The starting design was a four-helix minibinder modelled against a bacterial DNA-binding transcriptional regulator of the ArsR family. Every structure and outcome here was computed, not measured.

Target: MDDALRAVADPTRRAIMELVRDGERSAGELARNFPGISRPAVSQHLRVLADAGLVDVRRDGNRRLYALRPEGLDDAAGFIERMWSAQLRRLKEAVENE

Starting binder: PTFAELAKEFAAELAQSSSIFYKVAAQLLNFIVENESLLTKKQKLRYLDKMDEAGDLYMSGMPLEGLFKLAEIFDEAEADAEEAANQ

Folding the sequences together gives this model.
Amino acid sequence: MDDALRAVADPTRRAIMELVRDGERSAGELARNFPGISRPAVSQHLRVLADAGLVDVRRDGNRRLYALRPEGLDDAAGFIERMWSAQLRRLKEAVENE
Amino acid sequence: PTFAELAKEFAAELAQSSSIFYKVAAQLLNFIVENESLLTKKQKLRYLDKMDEAGDLYMSGMPLEGLFKLAEIFDEAEADAEEAANQ
Repeated sequence: MDDALRAVADPTRRAIMELVRDGERSAGELARNFPGISRPAVSQHLRVLADAGLVDVRRDGNRRLYALRPEGLDDAAGFIERMWSAQLRRLKEAVENE
Repeated sequence: PTFAELAKEFAAELAQSSSIFYKVAAQLLNFIVENESLLTKKQKLRYLDKMDEAGDLYMSGMPLEGLFKLAEIFDEAEADAEEAANQ
């Protein structure tokens, strides 16, 4: 989970996430969507995404397939969901009172 | 309590979630706190409004869109802090 924020802040990595949101793709298939980026560079982006917990990797014979890691809806944590707007409101009020 | 105190508290709570969305939100709040001296009141309010919108996307069944919104806020805050630091 290291620095998932910085992992998603990269536009290429966001585009990769869009391409794998609905199905698995190999690095080669993904690289075809980025003609200005080398195949090793695409593989590095995928490694960053996997290390950040944003994509899953599985082996399919001689290739690796990447998919968007399922969003873990933490809604046993409906508590955070219920408190989200209230906490942001408290933060906005604190800023306004500066 | 100050903005920084409240934001650190909320970020700590969010960081304990198993949700990547809430973990990323925590990291964003910590970034804003770390760079607070470089950010204006108006900018901080804008980031918080957009975080509220990101949560709406996440909770309405658009989790990737919500997550990308957080990344956009981060890009804005990073650029704003860099601009202020260069002046």

Binder helices 1 and 3 lay along the target's C-terminal stretch, from W84 to E98. Helix 2 reached target A4, L5 and W84, while helix 4 covered the N-terminal region out to R21. Each design below edited the best binder so far, called the parent.

The first design changed S to W at position 17, E to D at 36 and M to W at 51. Binder S17 had grazed target I80, E36 sat near the like-charged E98, and M51 rested against W84 and L88. The prediction: no real change in binding. W17 reached target F79 and the other two kept their partners, so extra bulk brought no evident net benefit.

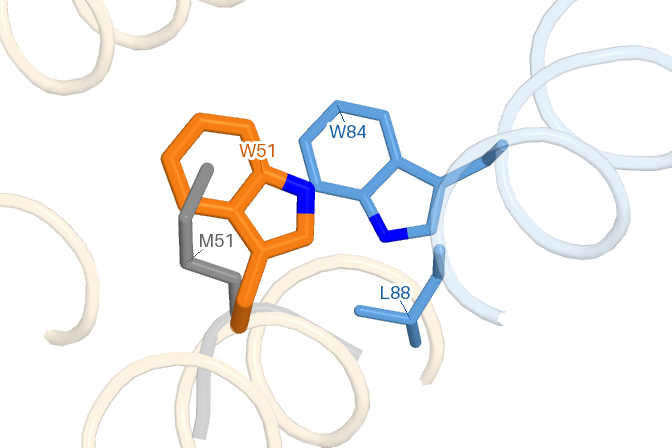
M to W at 51 beside target W84 and L88, with the old side chain gray, the new one orange and target residues blue. In every panel, a dashed line is a polar contact in that particular model; only those that persist from model to model count as bonds in the text.

Next came K to L at position 41, K to N at 44 and E to S at 65. Both lysines had touched target V95, K41 also hydrogen-bonding to nearby backbone and K44 pairing with E98; E65 paired with target R21. Predicted affinity stayed about level. Those polar links vanished while the V95 contacts survived, suggesting the links were dispensable.

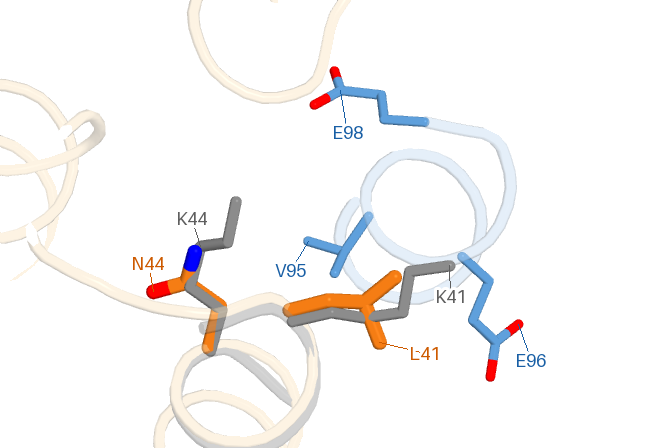
K to L at 41 and K to N at 44, with target V95, E96 and E98.

Another design took K to D at position 41, D to A at 52 and F to Y at 68. Besides K41's contacts, this involved D52's bonds to target S85 and K92, and F68's seat on R14, M17 and E18. Together, the edits pushed predicted binding downward. Y68 added a hydrogen bond to target E18, but A52 lost its bonds and D41 put negative charge near E98. Either cost might have outweighed the gain.

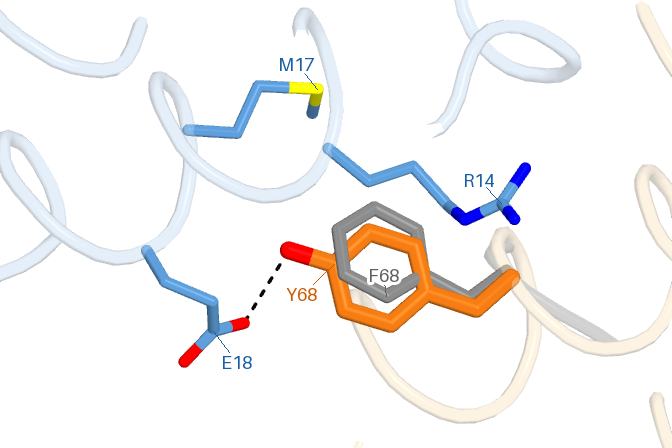
F to Y at 68, with target R14, M17 and E18.

Then came D to N at position 52, M to F at 59 and F to M at 74. D52 had paired with target K92, M59 touched E81 and W84, and F74 covered L5 and A9. This set underperformed the parent in the predictions. F59 kept its partners, but neutral N52 lost the salt bridge and M74 lost target A9, both plausible contributors.

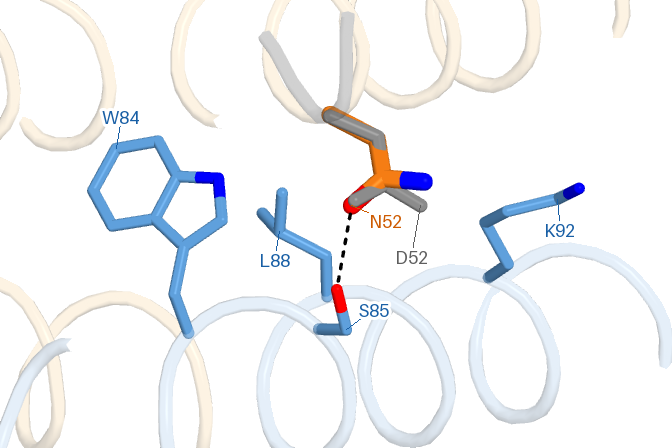
D to N at 52, with target W84, S85, L88 and K92.

A lone edit, L to S at position 6, replaced a leucine lying against target R90. Modelled binding was essentially preserved. S6 only brushed target L91, but binder F3 and A7 picked up contacts nearby, perhaps compensating.

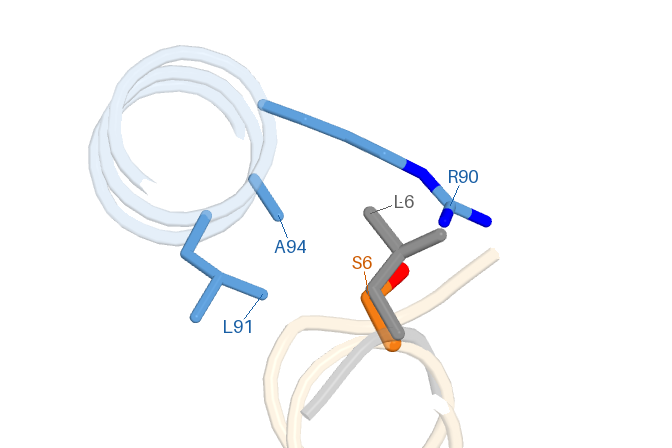
L to S at 6, with target R90, L91 and A94.

The next design combined Y to F at position 58, L to A at 67 and F to W at 74. The old residues had touched target E71 and L73, V8, and L5 and A9, respectively. The result was a worse predicted binder. F58 shifted to target D75, W74 added R6, and A67 nearly let go of V8. Thinner hydrophobic cover and lost salt bridges to target R6 and R14 may have contributed.

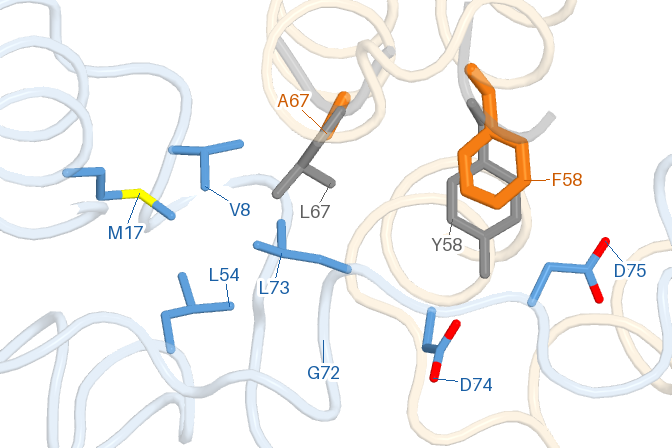
Y to F at 58 and L to A at 67, with target residues including V8, L73 and D75.

E to Y at position 13 replaced a helix 1 glutamate that had skimmed target I80 and Q87. This edit improved predicted affinity, and the design became the parent. Y13 settled against target F79 and I80, while binder S18 gained hydrogen bonds to target D74. An aromatic ring probably suited that greasy patch better than a carboxylate.

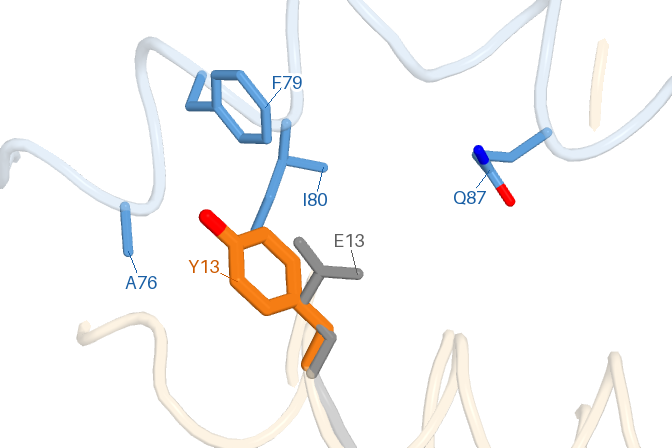
E to Y at 13, with target A76, F79, I80 and Q87.

On that parent came L to E at position 28, M to Y at 51 and D to W at 75. L28 had grazed target L5, M51 lay on W84 and L88, and D75 paired with R14. The trio moved computed binding downward. Y51 kept its contacts, but W75 gave up the salt bridge and E28 pressed a charge against hydrophobic target L5, possibly a poor match.

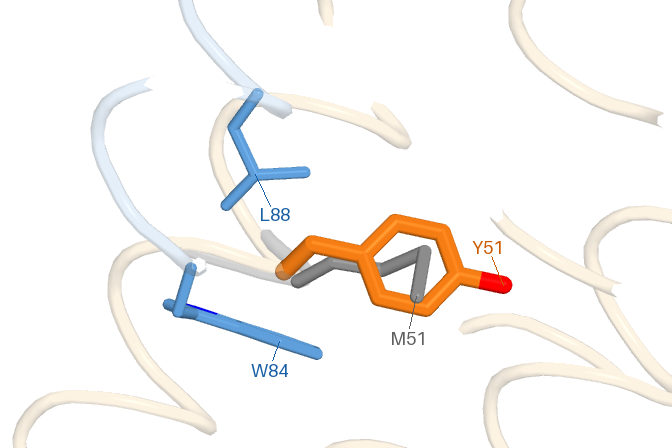
M to Y at 51, with target W84 and L88.

Another design tried F to Y at position 10, F to L at 21 and L to F at 64. Both phenylalanines had touched target W84, while L64 sat among M17, E18, R21 and L68. It was predicted to trail the parent. F64 traded target E18 for L73, and neither Y10 nor L21 held W84. Uncovering that large hydrophobic side chain was a plausible cost.

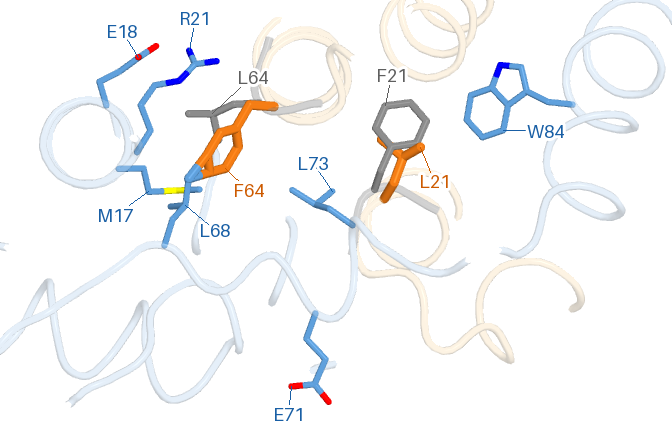
L to F at 64 and F to L at 21, with target residues including M17, R21, L73 and W84.

F to H at position 21, by itself, again replaced a ring resting on target W84. Predicted binding was impaired. H21 found no stable partner, and binder S18 and S19 lost hydrogen bonds to the target. The histidine apparently gave up packing and got nothing back.

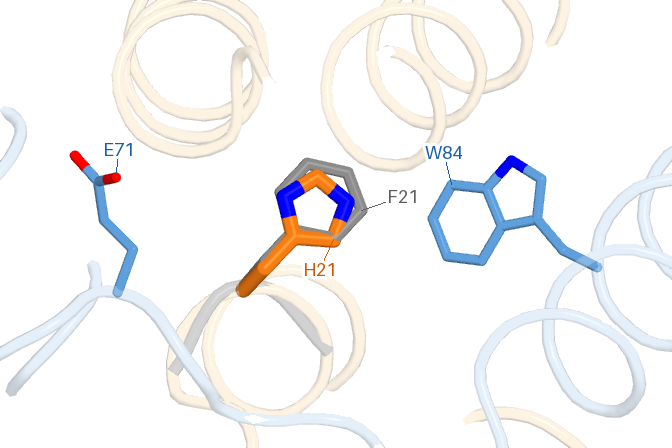
F to H at 21, with target E71 and W84.

The following design joined F to H at position 21 with A to P at 25 and D to N at 75. F21 and A25 had touched target W84, and D75 paired with R14. The outcome: a better predicted binder, and the new parent. H21 now lay against target L73 and A76, P25 kept W84, and N75 hydrogen-bonded to R14 and the A9 backbone. Since histidine alone had hurt, its companions presumably made this arrangement possible, though their roles could not be separated.

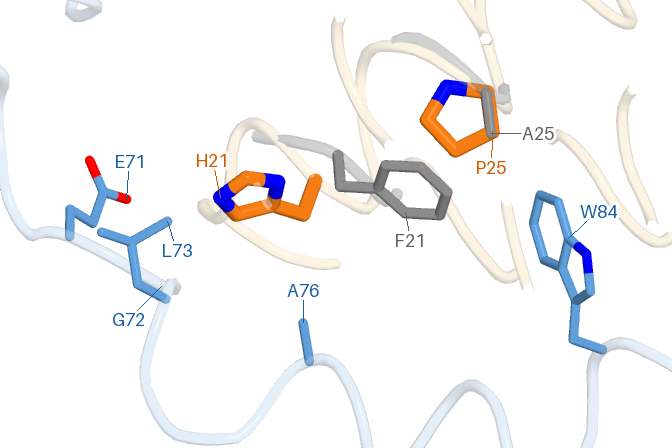
F to H at 21 and A to P at 25, with target residues including L73, A76 and W84.

L to K at position 48 altered a helix 3 residue touching target L91 and K92. It left expected affinity roughly as it was. K48 lay against target L88 and K92, its long carbon chain perhaps standing in for leucine. Binder D49 and D52 lost their salt bridges to target K92, so those links seemed optional here.

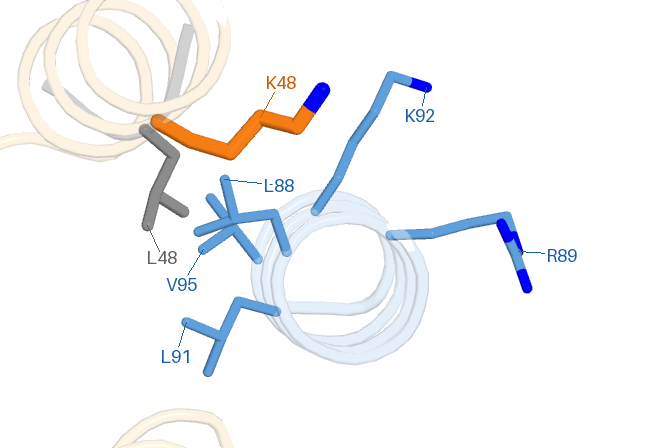
L to K at 48, with target residues including L88, L91 and K92.

Then came F to M at position 3, L to F at 6 and N to H at 75. F3 had covered target L91 and V95, L6 touched R90, and N75 bonded to A9 and R14. These edits drove predicted binding sharply downward. M3 kept its partners, F6 added target L91, and H75 held A9 but lost R14. Such modest contact changes did not explain so large a drop.

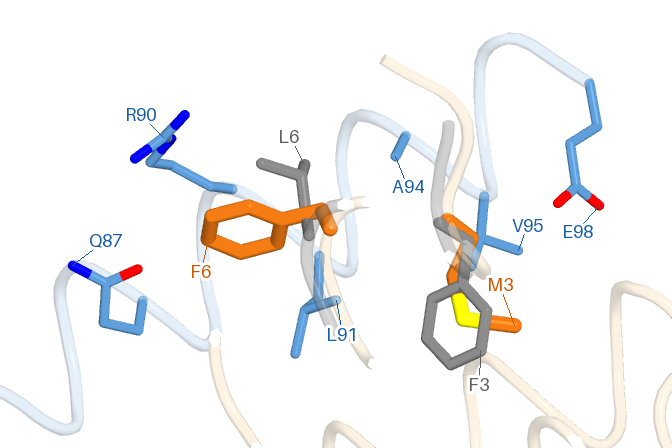
F to M at 3 and L to F at 6, with target residues including R90, L91 and V95.

K to E at position 41 reversed a charge beside target V95 and E96. The design about matched the parent in the predictions. E41 retained only V95, again suggesting that this lysine's backbone hydrogen bonding mattered little.

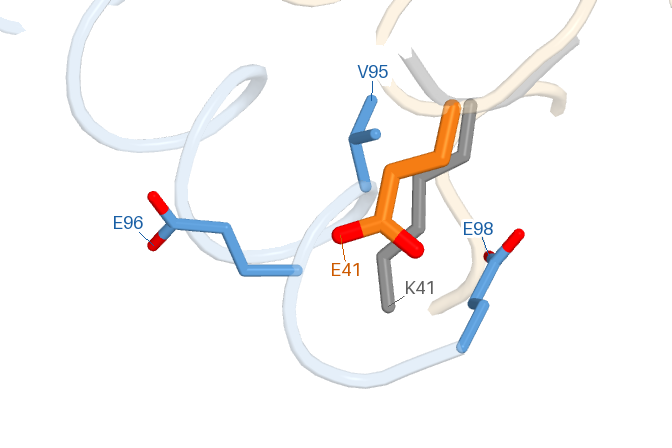
K to E at 41, with target V95, E96 and E98.

E to D at position 36, this time alone, shortened an acid near target E98. Computed binding was largely unchanged. D36 still faced the same negative charge, so any repulsion probably remained.

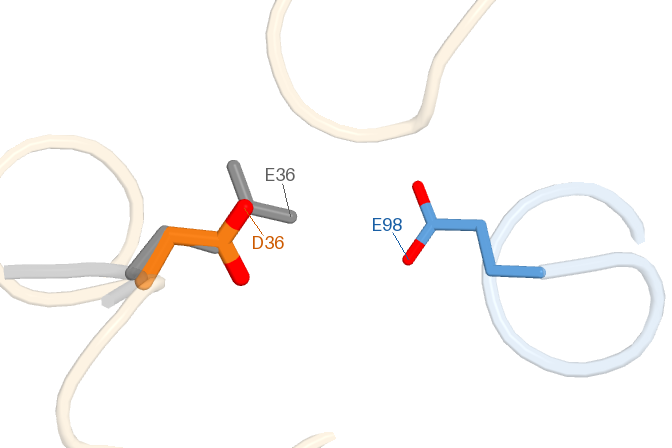
E to D at 36, with target E98.

Another design made F to H at position 10, Q to R at 27 and F to I at 68. F10 had touched target W84 and Q87, Q27 hydrogen-bonded to the L5 backbone, and F68 spanned V8, R14, M17 and E18. The prediction: a far worse binder. R27 exchanged its hydrogen bond for a salt bridge to target D2, H10 lost W84, and I68 lost V8 and M17. Shedding hydrophobic contact in separate patches likely outweighed the new charge pair.

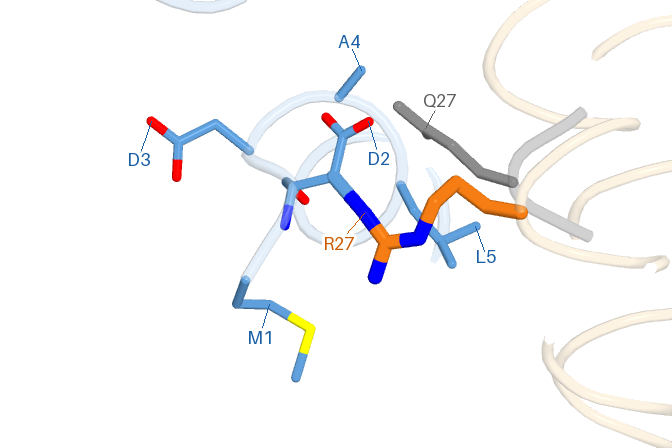
Q to R at 27, with target residues including D2, A4 and L5.

Next were Y to S at position 22, R to K at 46 and A to G at 71. Y22 had rested on target A76 and F79, R46 had no lasting partner, and A71 touched V8 and R14. The set raised predicted affinity and was kept. S22 and G71 only grazed the target, K46 stayed clear, and binder L28 gained contact with target L5. Smaller side chains may have eased the fit, but the contacts offered no clear explanation.

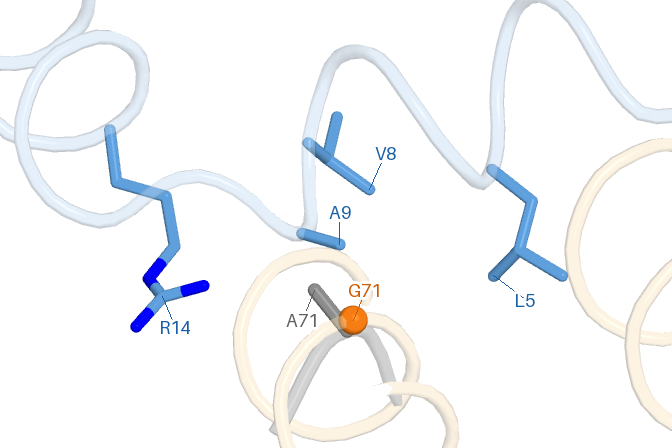
A to G at 71, with target L5, V8, A9 and R14.

That design was the best overall, with a confidently modelled interface and far better predicted binding than the start. It carried Y13, H21, S22, P25, K46, G71 and N75.

Final binder: PTFAELAKEFAAYLAQSSSIHSKVPAQLLNFIVENESLLTKKQKLKYLDKMDEAGDLYMSGMPLEGLFKLGEIFNEAEADAEEAANQ

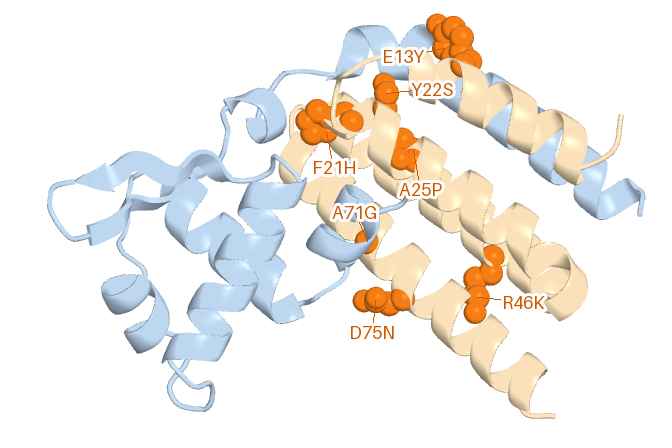
The final complex, with the target pale blue, the binder pale orange and side chains that differ from the start as orange spheres.

For this target, the predictions favor broad hydrophobic cover. The clearest single gain was tyrosine at binder position 13, beside target F79. The best design also kept F10, P25, M51 and L70 around target W84; F3 and L48 on L91; and V24, L28, L67, F68 and F74 over the region of L5, V8, A9 and M17. Many of these were edited only in groups or never, so their individual worth is uncertain.

Among polar residues, the predictions favor keeping binder Q27 and N75, which hydrogen-bond to target backbone, and tentatively D52 near target K92. Binder position 41 tolerated varied chemistry, and 6 and 48 each accepted a polar replacement. Small residues at 22 and 71 worked as part of a set, as did histidine at 21. The modelled results argue against that histidine on its own, against combinations that strip packing from target W84 or V8, and against assuming that a bigger ring or a new salt bridge will strengthen binding.